Mutations in an antibody Fv against a Bacillota acyl carrier protein

Target, acyl carrier protein: MTTFERVKNIIVDSLSCDADQVTLEANLKEDLDADSLEAVELIMAIEDEFGIEIPDEVSTTISTVQQIVDYIDQNA

Starting Fv: VH: QVQLVQSGGGVVQPRRSLRLSCAASGFTSRNPPMHWVRQAPGKGLEWVAVIWDDGSEKYYADSVKGRFTVSRDNSKNTLYLQMNSLRAEDTSVYYCARALIRLGRGDKSGLVAVTWGQGTLVTVSS VL: QPVLTQPPSASGSPGQRVTISCSGSSSNIGSNFVNWYQQLPGTAPKLLIYSDDERRSGVPDRFSGSKSGTSASLAISGLQSEDEAVYYCAASDDSNDYVVVFGGGTKLTVL

Predicted complex (target, then binder):
């Protein structure tokens, strides 16, 4: 599975959203209706799946699915 | 989704001990702070204890300090409350709660109890 | 005694608006975010509002929070019978060993 496909599965599970809504361009809060605490939980689930750490200063800059995928591809 | 399942409650005589357990379903790369909160019959919520991520940092309400010990086993995703020297006033439903810190706030000012267990009744009665 | 002060009860008729106050001090509400919890009869508390005024996902927008100085308020508009519950405010407290302090709870009755 691609990084995007793995991230998409986590987002669908964490946010209980439609898989069709999860595109690379999707905004977590604006398009997928995540609240601020759901965003924290999602980041933690991503760290667990990929065995990486996402520092808080990076986490606060992430707003789109693409940004999550890019971070994983550069650091995992 | 994270769920918290509690166990270990019951009826116990004064000055005896009980250990409560709270098992989390979830991931293990970070270990969020966990709380114990209790509620005496017909009364409000009272914070009891918190334990931070690696278990080294713990804080207790004055009402239980010296008698209760919070601990966690991160390999089992399980939170414990060891309650010694139990008194009648410890009779309560005990809740565990998983906390998160809001992004951009790295201290207790942003700490939020986001997931609660179902509660476990402890009755201390002679 | 609870560190944060709430009225013990509140009431309103369906469709009305009610507010629940929460009074504290500079070491808790004045310095830290306020969270609000709903407790339906026989159930565990549920997070409604965090960071003073942010709604948890899935909470209807007729619930709102606000803070001014050392006081916070939960407002519920368009009251419905399912809103009948006990509501608690909470905040961290900087002045002692307590990490979280709660209000005494407000029992809301929908008439």
């Amino acid at each position: 599975m691609t990084t995007f496909e793995r991230v998409k599965n986590i987002i669908v599970d964490s946010l209980s959203c439609d898989a069709d809504q999860v595109t690379l361009e999707a905004n977590l809060k604006e398009d997928l209706d995540a609240d601020s605490l759901e965003a924290v939980e999602l980041i933690m689930a991503i760290e667990d799946e990929f065995g990486i750490e996402i520092p808080d200063e990076v986490s606060t800059t992430i707003s789109t699915v693409q940004q999550i995928v890019d971070y994983i591809d550069q650091n995992a | 989704q994270v769920q918290l399942v509690q166990s270990g409650g019951g009826v116990v005589q004064p000055r005896r001990s009980l250990r409560l357990s709270c098992a989390a379903s979830g991931f293990t790369s970070r270990n969020p702070p966990m709380h114990w909160v209790r509620q005496a019959p017909g009364k409000g919520l009272e914070w009891v204890a918190v334990i931070w991520d690696d278990g080294s940092e713990k804080y207790y309400a004055d009402s239980v300090k010296g008698r209760f010990t919070v601990s966690r086993d991160n390999s089992k995703n399980t939170l414990y409350l060891q309650m010694n020297s139990l008194r009648a006033e410890d009779t309560s439903v005990y809740y565990c709660a998983r906390a998160l810190i809001r992004l951009g706030r790295g201290d207790k000012s942003g700490l939020v109890a986001v997931t609660w267990g179902q509660g476990t009744l402890v009755t201390v009665s002679s | 005694q609870p560190v944060l002060t709430q009225p013990p009860s509140a009431s309103g008729s369906p469709g009305q608006r009610v507010t629940i106050s929460c009074s504290g001090s500079s070491s808790n509400i004045g310095s830290n975010f306020v969270n609000w919890y709903q407790q339906l009869p026989g159930t565990a508390p549920k997070l409604l509002i965090y960071s003073d005024d942010e709604r948890r996902s899935g909470v209807p927008d007729r619930f709102s929070g606000s803070k001014s100085g050392t006081s916070a308020s939960l407002a519920i508009s368009g009251l419905q019978s399912e809103d009948e519950a006990v509501y608690y405010c909470a905040a961290s407290d900087d002045s002692n060993d307590y990490v979280v302090v709660f209000g005494g709870g407000t029992k809301l009755t929908v008439l």

The site was a largely helical, acidic surface, with the hydrophobic target residues L37, V40 and M44 set among D35, E38, E41, E47 and D48. In the starting design, heavy CDR-H1 lay against M44, E47 and D48, heavy CDR-H3 covered L37, V40 and E41, and light CDR-L2 and the adjoining framework met D35 through L37.

All structures and changes in binding came from computation, not experiment. Residues are numbered sequentially along each chain, not by an antibody scheme. Each mutant was compared with its parent, the best design at that point.

Mutant 1. Heavy F27L replaced a CDR-H1 phenylalanine that rested against target M44 and D48. The predicted effect was positive, and this mutant became the parent. The leucine made no steady contact, but heavy T28 now met M44 and light R56 reached target L37. Heavy Q1 lost its hydrogen bond to target S14, and heavy R30 and P32 lost some packing. The benefit was probably indirect, with the smaller side chain letting the loop settle differently.

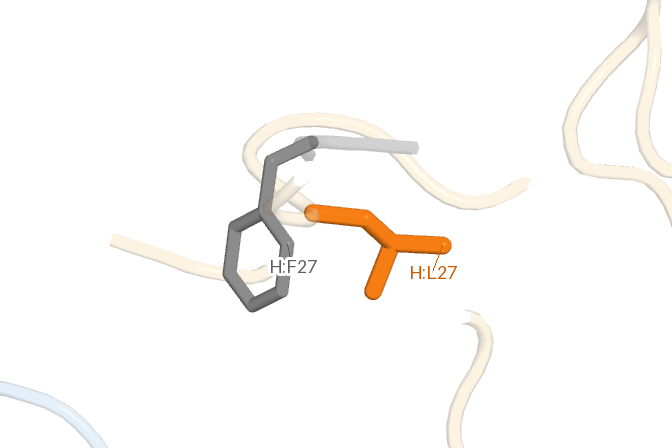
Heavy F27L, with the parent overlaid on the new pose: the old side chain is gray and the new one orange, while target residues, blue in close-ups, are too distant to appear here. Dashes in these pictures mark polar contacts in a single prediction; the description keeps to bonds found in a majority of the models.

Mutant 2. Heavy T28S removed a methyl group from the threonine lying against target M44. Predicted binding was essentially unchanged, and the parent was kept. Serine made the same contact, which suggested that the methyl was dispensable.

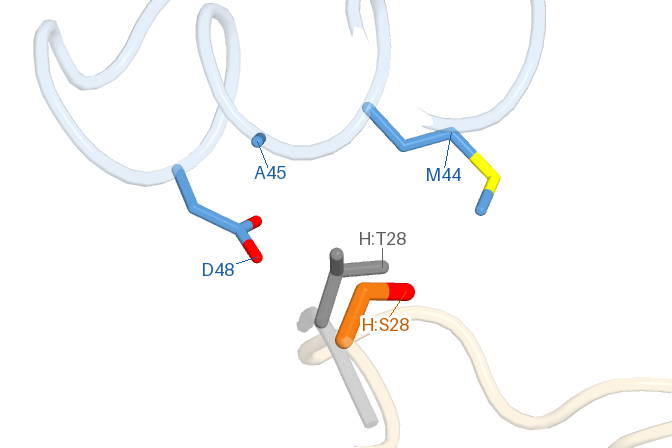
Heavy T28S beside target M44, A45 and D48.

Mutant 3. Light S57Y put an aromatic ring in CDR-L2, where the serine sat against target D35, hydrogen-bonded to it through its own backbone, and also bonded to target E38. The result was a large predicted loss, and the mutation was dropped. The complex could not be modelled with confidence. Tyrosine may have been too bulky to reproduce the serine's close polar contacts.

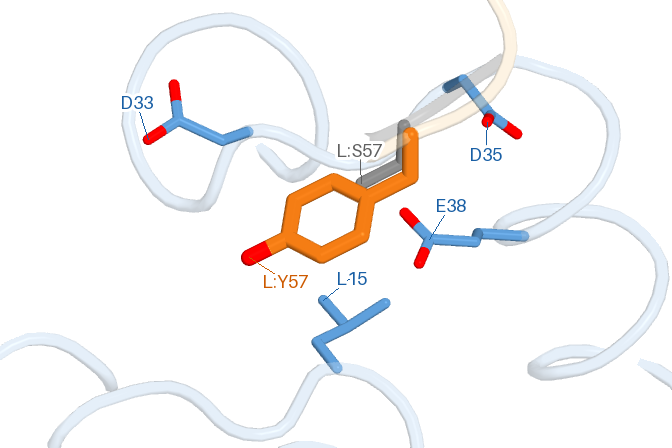
Light S57Y overlaid on the parent's pose, with target L15, D33, D35 and E38.

Mutant 4. Heavy S29T added a methyl to a CDR-H1 serine that hydrogen-bonded to target D48. The predicted effect was neutral, so serine stayed. Threonine kept that bond and also engaged D48 through its backbone, while heavy L100 lost contact with target V40. Either small hydroxyl residue seemed to suit this carboxylate.

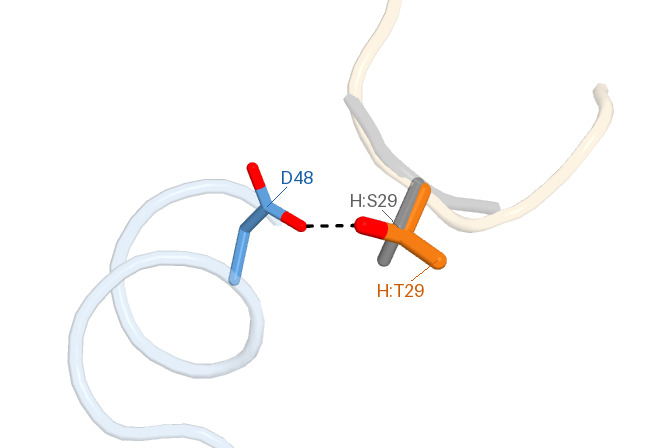
Heavy S29T beside target D48.

Mutant 5. Heavy L103K placed a positive charge in CDR-H3, where leucine touched target V40 and S59. It was predicted to destabilize the complex and was not kept. Lysine found no steady partner, and the contacts of heavy T28 with target M44 and heavy S29 with target D48 disappeared, although light S57 gained a bond to the target D33 backbone. Even on an acidic target, the charge apparently could not replace the leucine's packing.

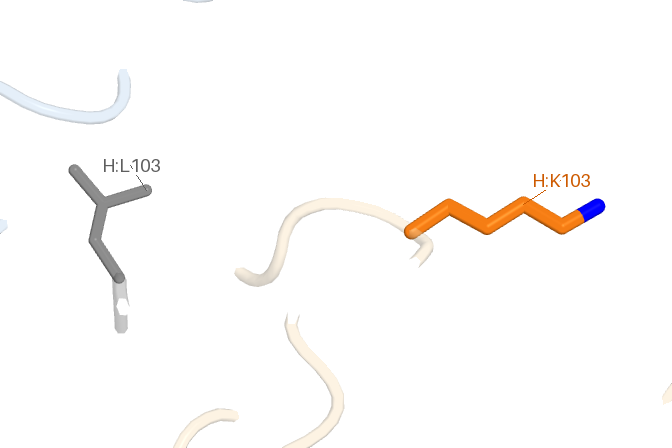
Heavy L103K, with the parent overlaid on the new pose and no target residue near enough to draw.

Mutant 6. Heavy T28V exchanged the hydroxyl of the threonine next to target M44 for a methyl. This was expected to reduce affinity, and threonine was retained. Valine lost the M44 contact and only grazed target D48. Since serine had been tolerated and valine is about the size of threonine, the hydroxyl was probably what mattered, perhaps for the shape of the loop.

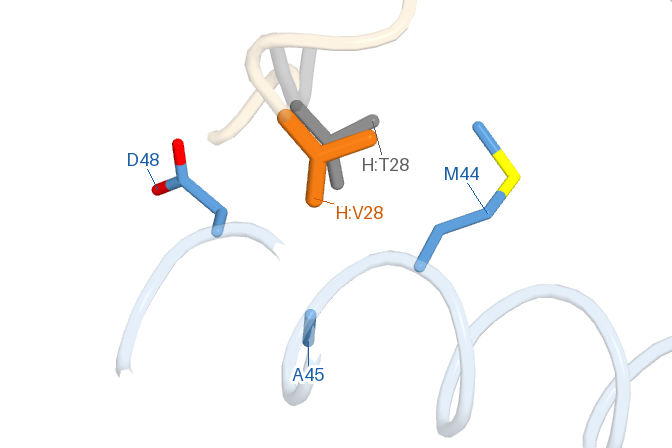
Heavy T28V with target M44, A45 and D48.

Mutant 7. Heavy L100E made an acid of the CDR-H3 leucine nestled against target L37, V40 and E41. The predicted effect was strongly negative, and the parent stood. No reliable pose emerged. A carboxylate here would probably have been partly buried among hydrophobic groups and repelled by E41.

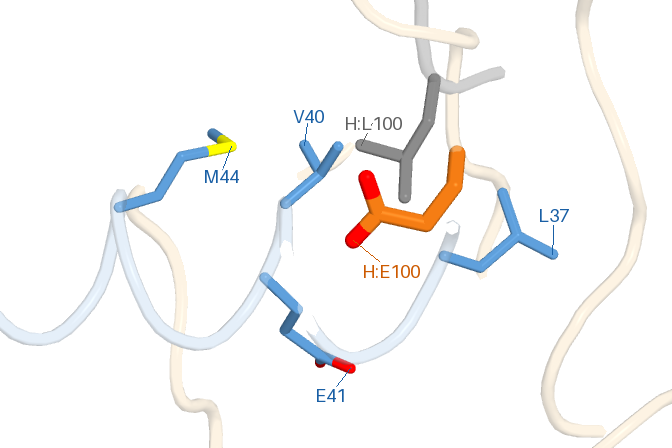
Heavy L100E with target L37, V40, E41 and M44.

Mutant 8. Heavy V114Y enlarged a CDR-H3 valine that contacted target L37 in the parent. It was predicted to destabilize the complex severely and was discarded. The modelled placement was too uncertain to assign contacts, but the ring may have crowded the space around L37.

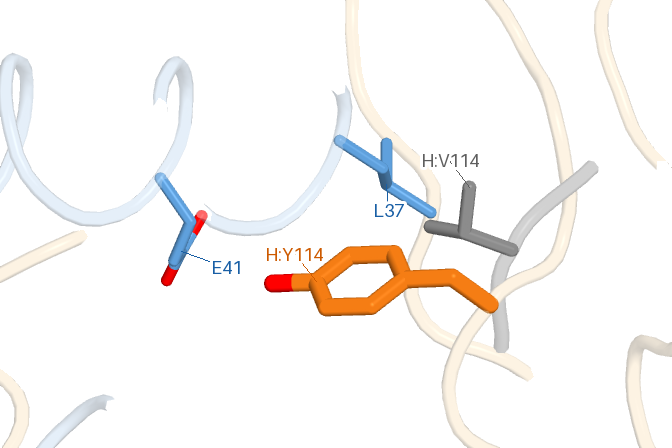
Heavy V114Y beside target L37 and E41.

Mutant 9. Heavy L103Y substituted an aromatic residue for the leucine against target V40 and S59. A predicted loss followed, so leucine remained. Tyrosine held no steady contact, and heavy L100 came away from V40. New contacts from heavy Q1, T28 and R102 to target S16, A45 and L37, respectively, did not compensate. Together with the lysine result, this suggested that an aliphatic side chain fitted better here.

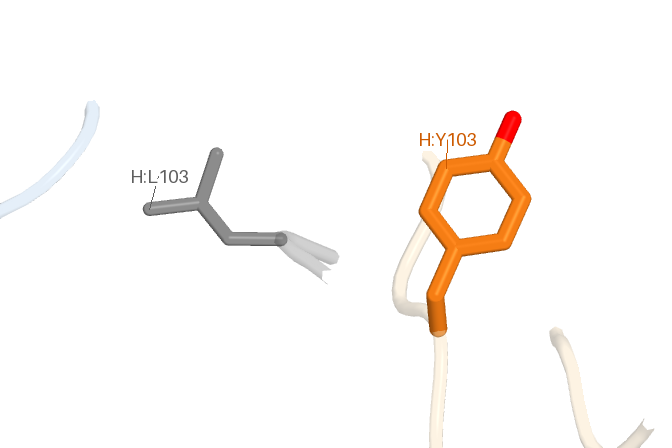
Heavy L103Y, with the parent overlaid on the new pose and no target residue within drawing range.

Mutant 10. Light S57D introduced a short acid in place of the serine bonded to target D35 and E38. Affinity was expected to fall sharply, and the mutation was set aside. There was no dependable pose to inspect. Aspartate is only modestly larger than serine, so repulsion from the two target carboxylates seemed a likelier cause than bulk.

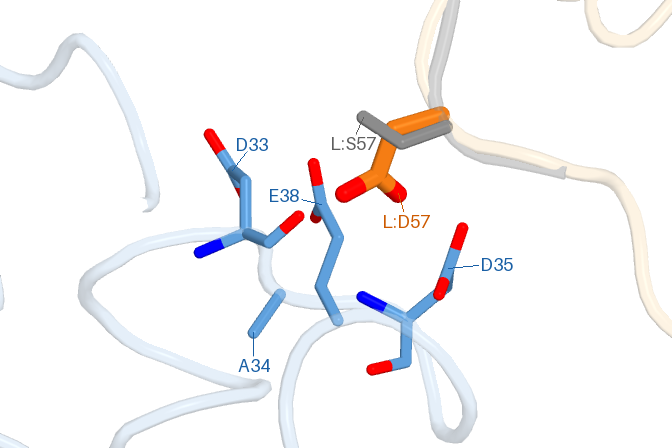
Light S57D overlaid on the parent's pose, with target D33, A34, D35 and E38.

Mutant 11. Light S57E put a longer acid at the same serine beside target D35 and E38. This too gave a large predicted loss, leaving the parent in place. The binding arrangement was again uncertain. The extra methylene presumably could not carry the charge clear of the acidic patch.

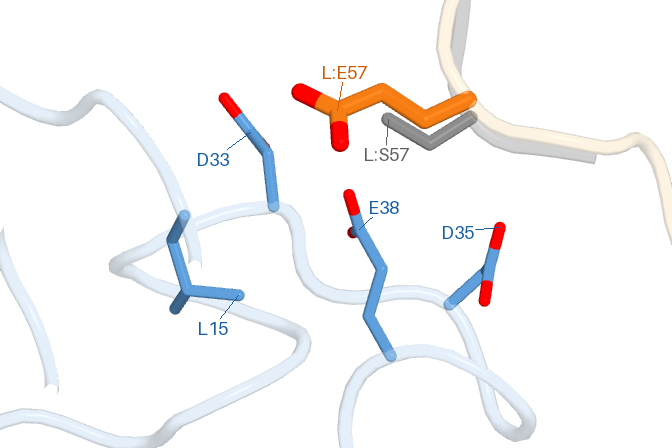
Light S57E overlaid on the parent's pose, with target L15, D33, D35 and E38.

Mutant 12. Light Y50I replaced a framework tyrosine that lay across target D35, S36 and L37 and hydrogen-bonded to D35 and the S36 backbone. The predicted gain was large, and this mutant, still carrying heavy F27L, became the parent. Isoleucine gave up both hydrogen bonds but stayed against D35 and L37. Light E54 gained packing with S36, light R56 shifted its packing from L37 to D35, and light S57 bonded to the target D33 backbone, while heavy L100 left target V40. Removing the ring probably let CDR-L2 sit closer to the target.

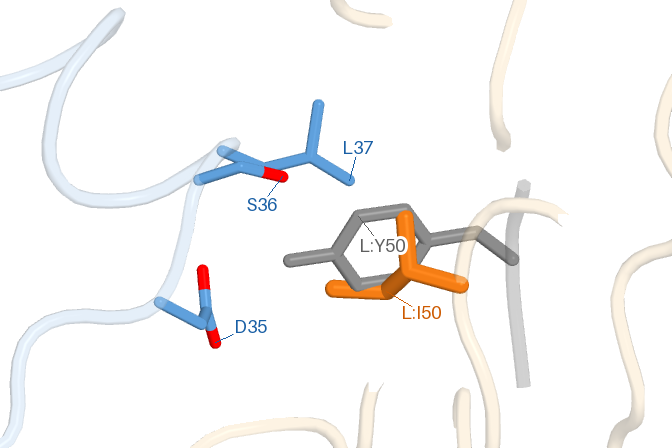
Light Y50I with target D35, S36 and L37.

Mutant 13. Heavy R30E reversed the charge of a CDR-H1 arginine that leaned on target M44 and formed a salt bridge with E47. The predicted effect was strongly negative, and arginine was kept. No trustworthy pose was obtained. The mutation most likely turned an attraction to E47 into a repulsion.

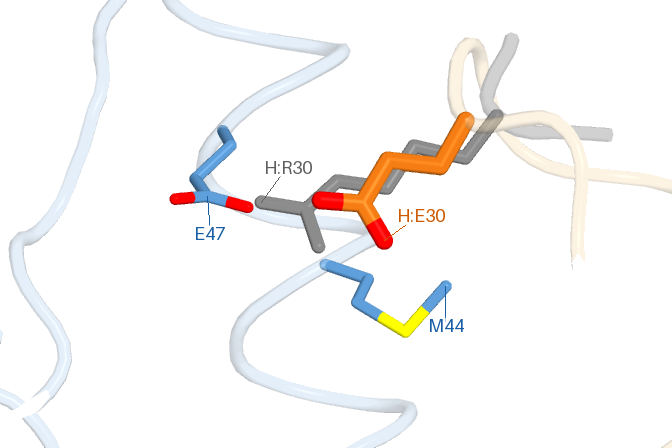
Heavy R30E beside target M44 and E47.

Mutant 14. Light R56N shortened and neutralized a CDR-L2 arginine that lay along target D35 and paired with its charge. It was expected to reduce affinity greatly and was not carried forward. Although the complex could not be placed reliably, asparagine probably lacked both the reach and the charge to hold D35.

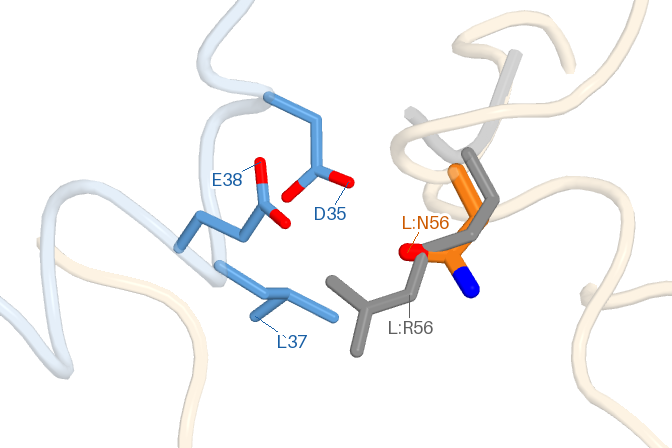
Light R56N overlaid on the parent's pose, with target D35, L37 and E38.

Mutant 15. Heavy R98F swapped the CDR-H3 arginine salt-bridged to target E41 for a hydrophobic ring. The outcome was a predicted loss, and the parent was unchanged. Phenylalanine made only glancing contact with E41, so the missing charge pair was the likely cause.

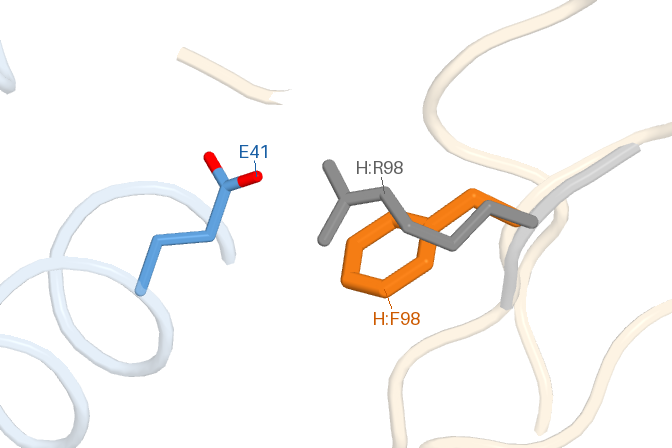
Heavy R98F beside target E41.

Mutant 16. Light S57Y was made again, now alongside light I50, where the serine bonded to the target D33 backbone as well as to D35 and E38. It was predicted to destabilize the complex greatly, and serine stayed. Tyrosine kept the backbone bond to D35, rested on D33 and bonded to the target L15 backbone, while light R56 gained a salt bridge with E38. However, the serine's hydrogen bonds to D33 and E38 and its packing against D35 were gone, and these were apparently worth more than their replacements.

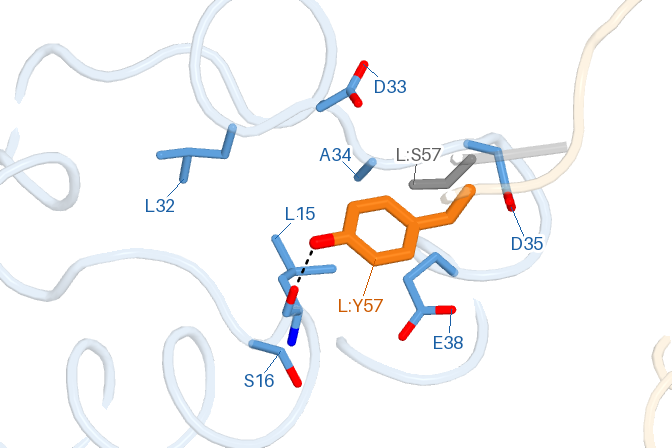
Light S57Y with nearby target residues, including L15, D33, D35 and E38.

Mutant 17. Heavy L100F enlarged the leucine that now touched target L37 and E41. A large predicted loss resulted, and the mutation was dropped. Phenylalanine contacted L37 and V40 but no longer E41, and heavy T28 separated from target M44. The rigid ring may have shifted the heavy chain on the helix. With glutamate also disfavored, this position seemed to depend on both hydrophobicity and shape.

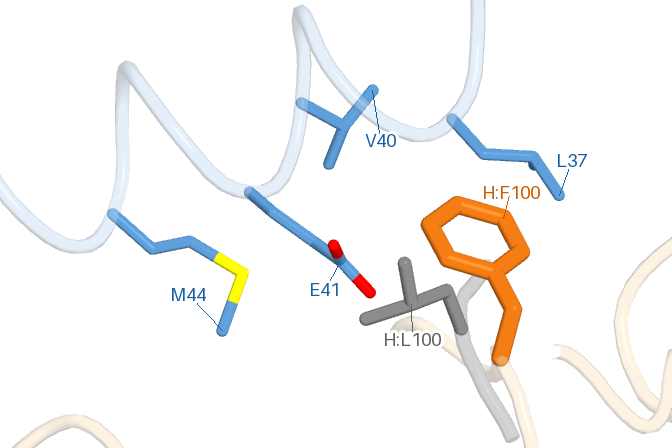
Heavy L100F with target L37, V40, E41 and M44.

The best design was mutant 12, heavy F27L/light Y50I. It showed a large predicted gain over the start, and its interface was modelled with moderate confidence.

Final Fv: VH: QVQLVQSGGGVVQPRRSLRLSCAASGLTSRNPPMHWVRQAPGKGLEWVAVIWDDGSEKYYADSVKGRFTVSRDNSKNTLYLQMNSLRAEDTSVYYCARALIRLGRGDKSGLVAVTWGQGTLVTVSS VL: QPVLTQPPSASGSPGQRVTISCSGSSSNIGSNFVNWYQQLPGTAPKLLIISDDERRSGVPDRFSGSKSGTSASLAISGLQSEDEAVYYCAASDDSNDYVVVFGGGTKLTVL

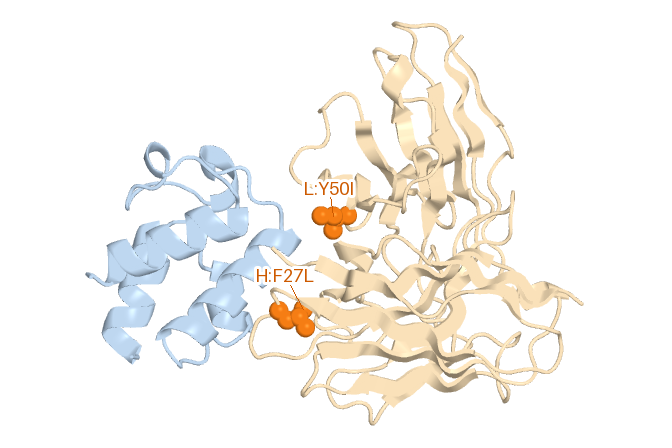
The final complex, with the target in pale blue, the Fv in pale orange, and the side chains from heavy F27L/light Y50I as orange spheres.

Overall, the predictions favored a binder that met this target's acids with arginines and its hydrophobic patch with aliphatic side chains. Heavy R30, heavy R98 and light R56 paired with target E47, E41 and D35, respectively. Heavy L100, V112 and V114 and light I50 gathered around target L37. Leucine was also preferred at heavy 103, although it was tested only in the earlier parent and was not among the final contacts.

Small hydroxyl residues suited the other tested contact positions. Serine or threonine served at heavy 28, beside target M44, and at heavy 29, beside target D48. At light 57, which bonded to target D33, D35 and E38, serine was favored over every replacement tried.

The predictions argued against removing the paired arginines, placing acids at heavy 30, heavy 100 or light 57, and adding aromatic rings at light 57 or the tested CDR-H3 positions. They favored smaller aliphatic residues over the original rings at heavy 27 and light 50, probably because these let neighboring loop residues fit the target more closely.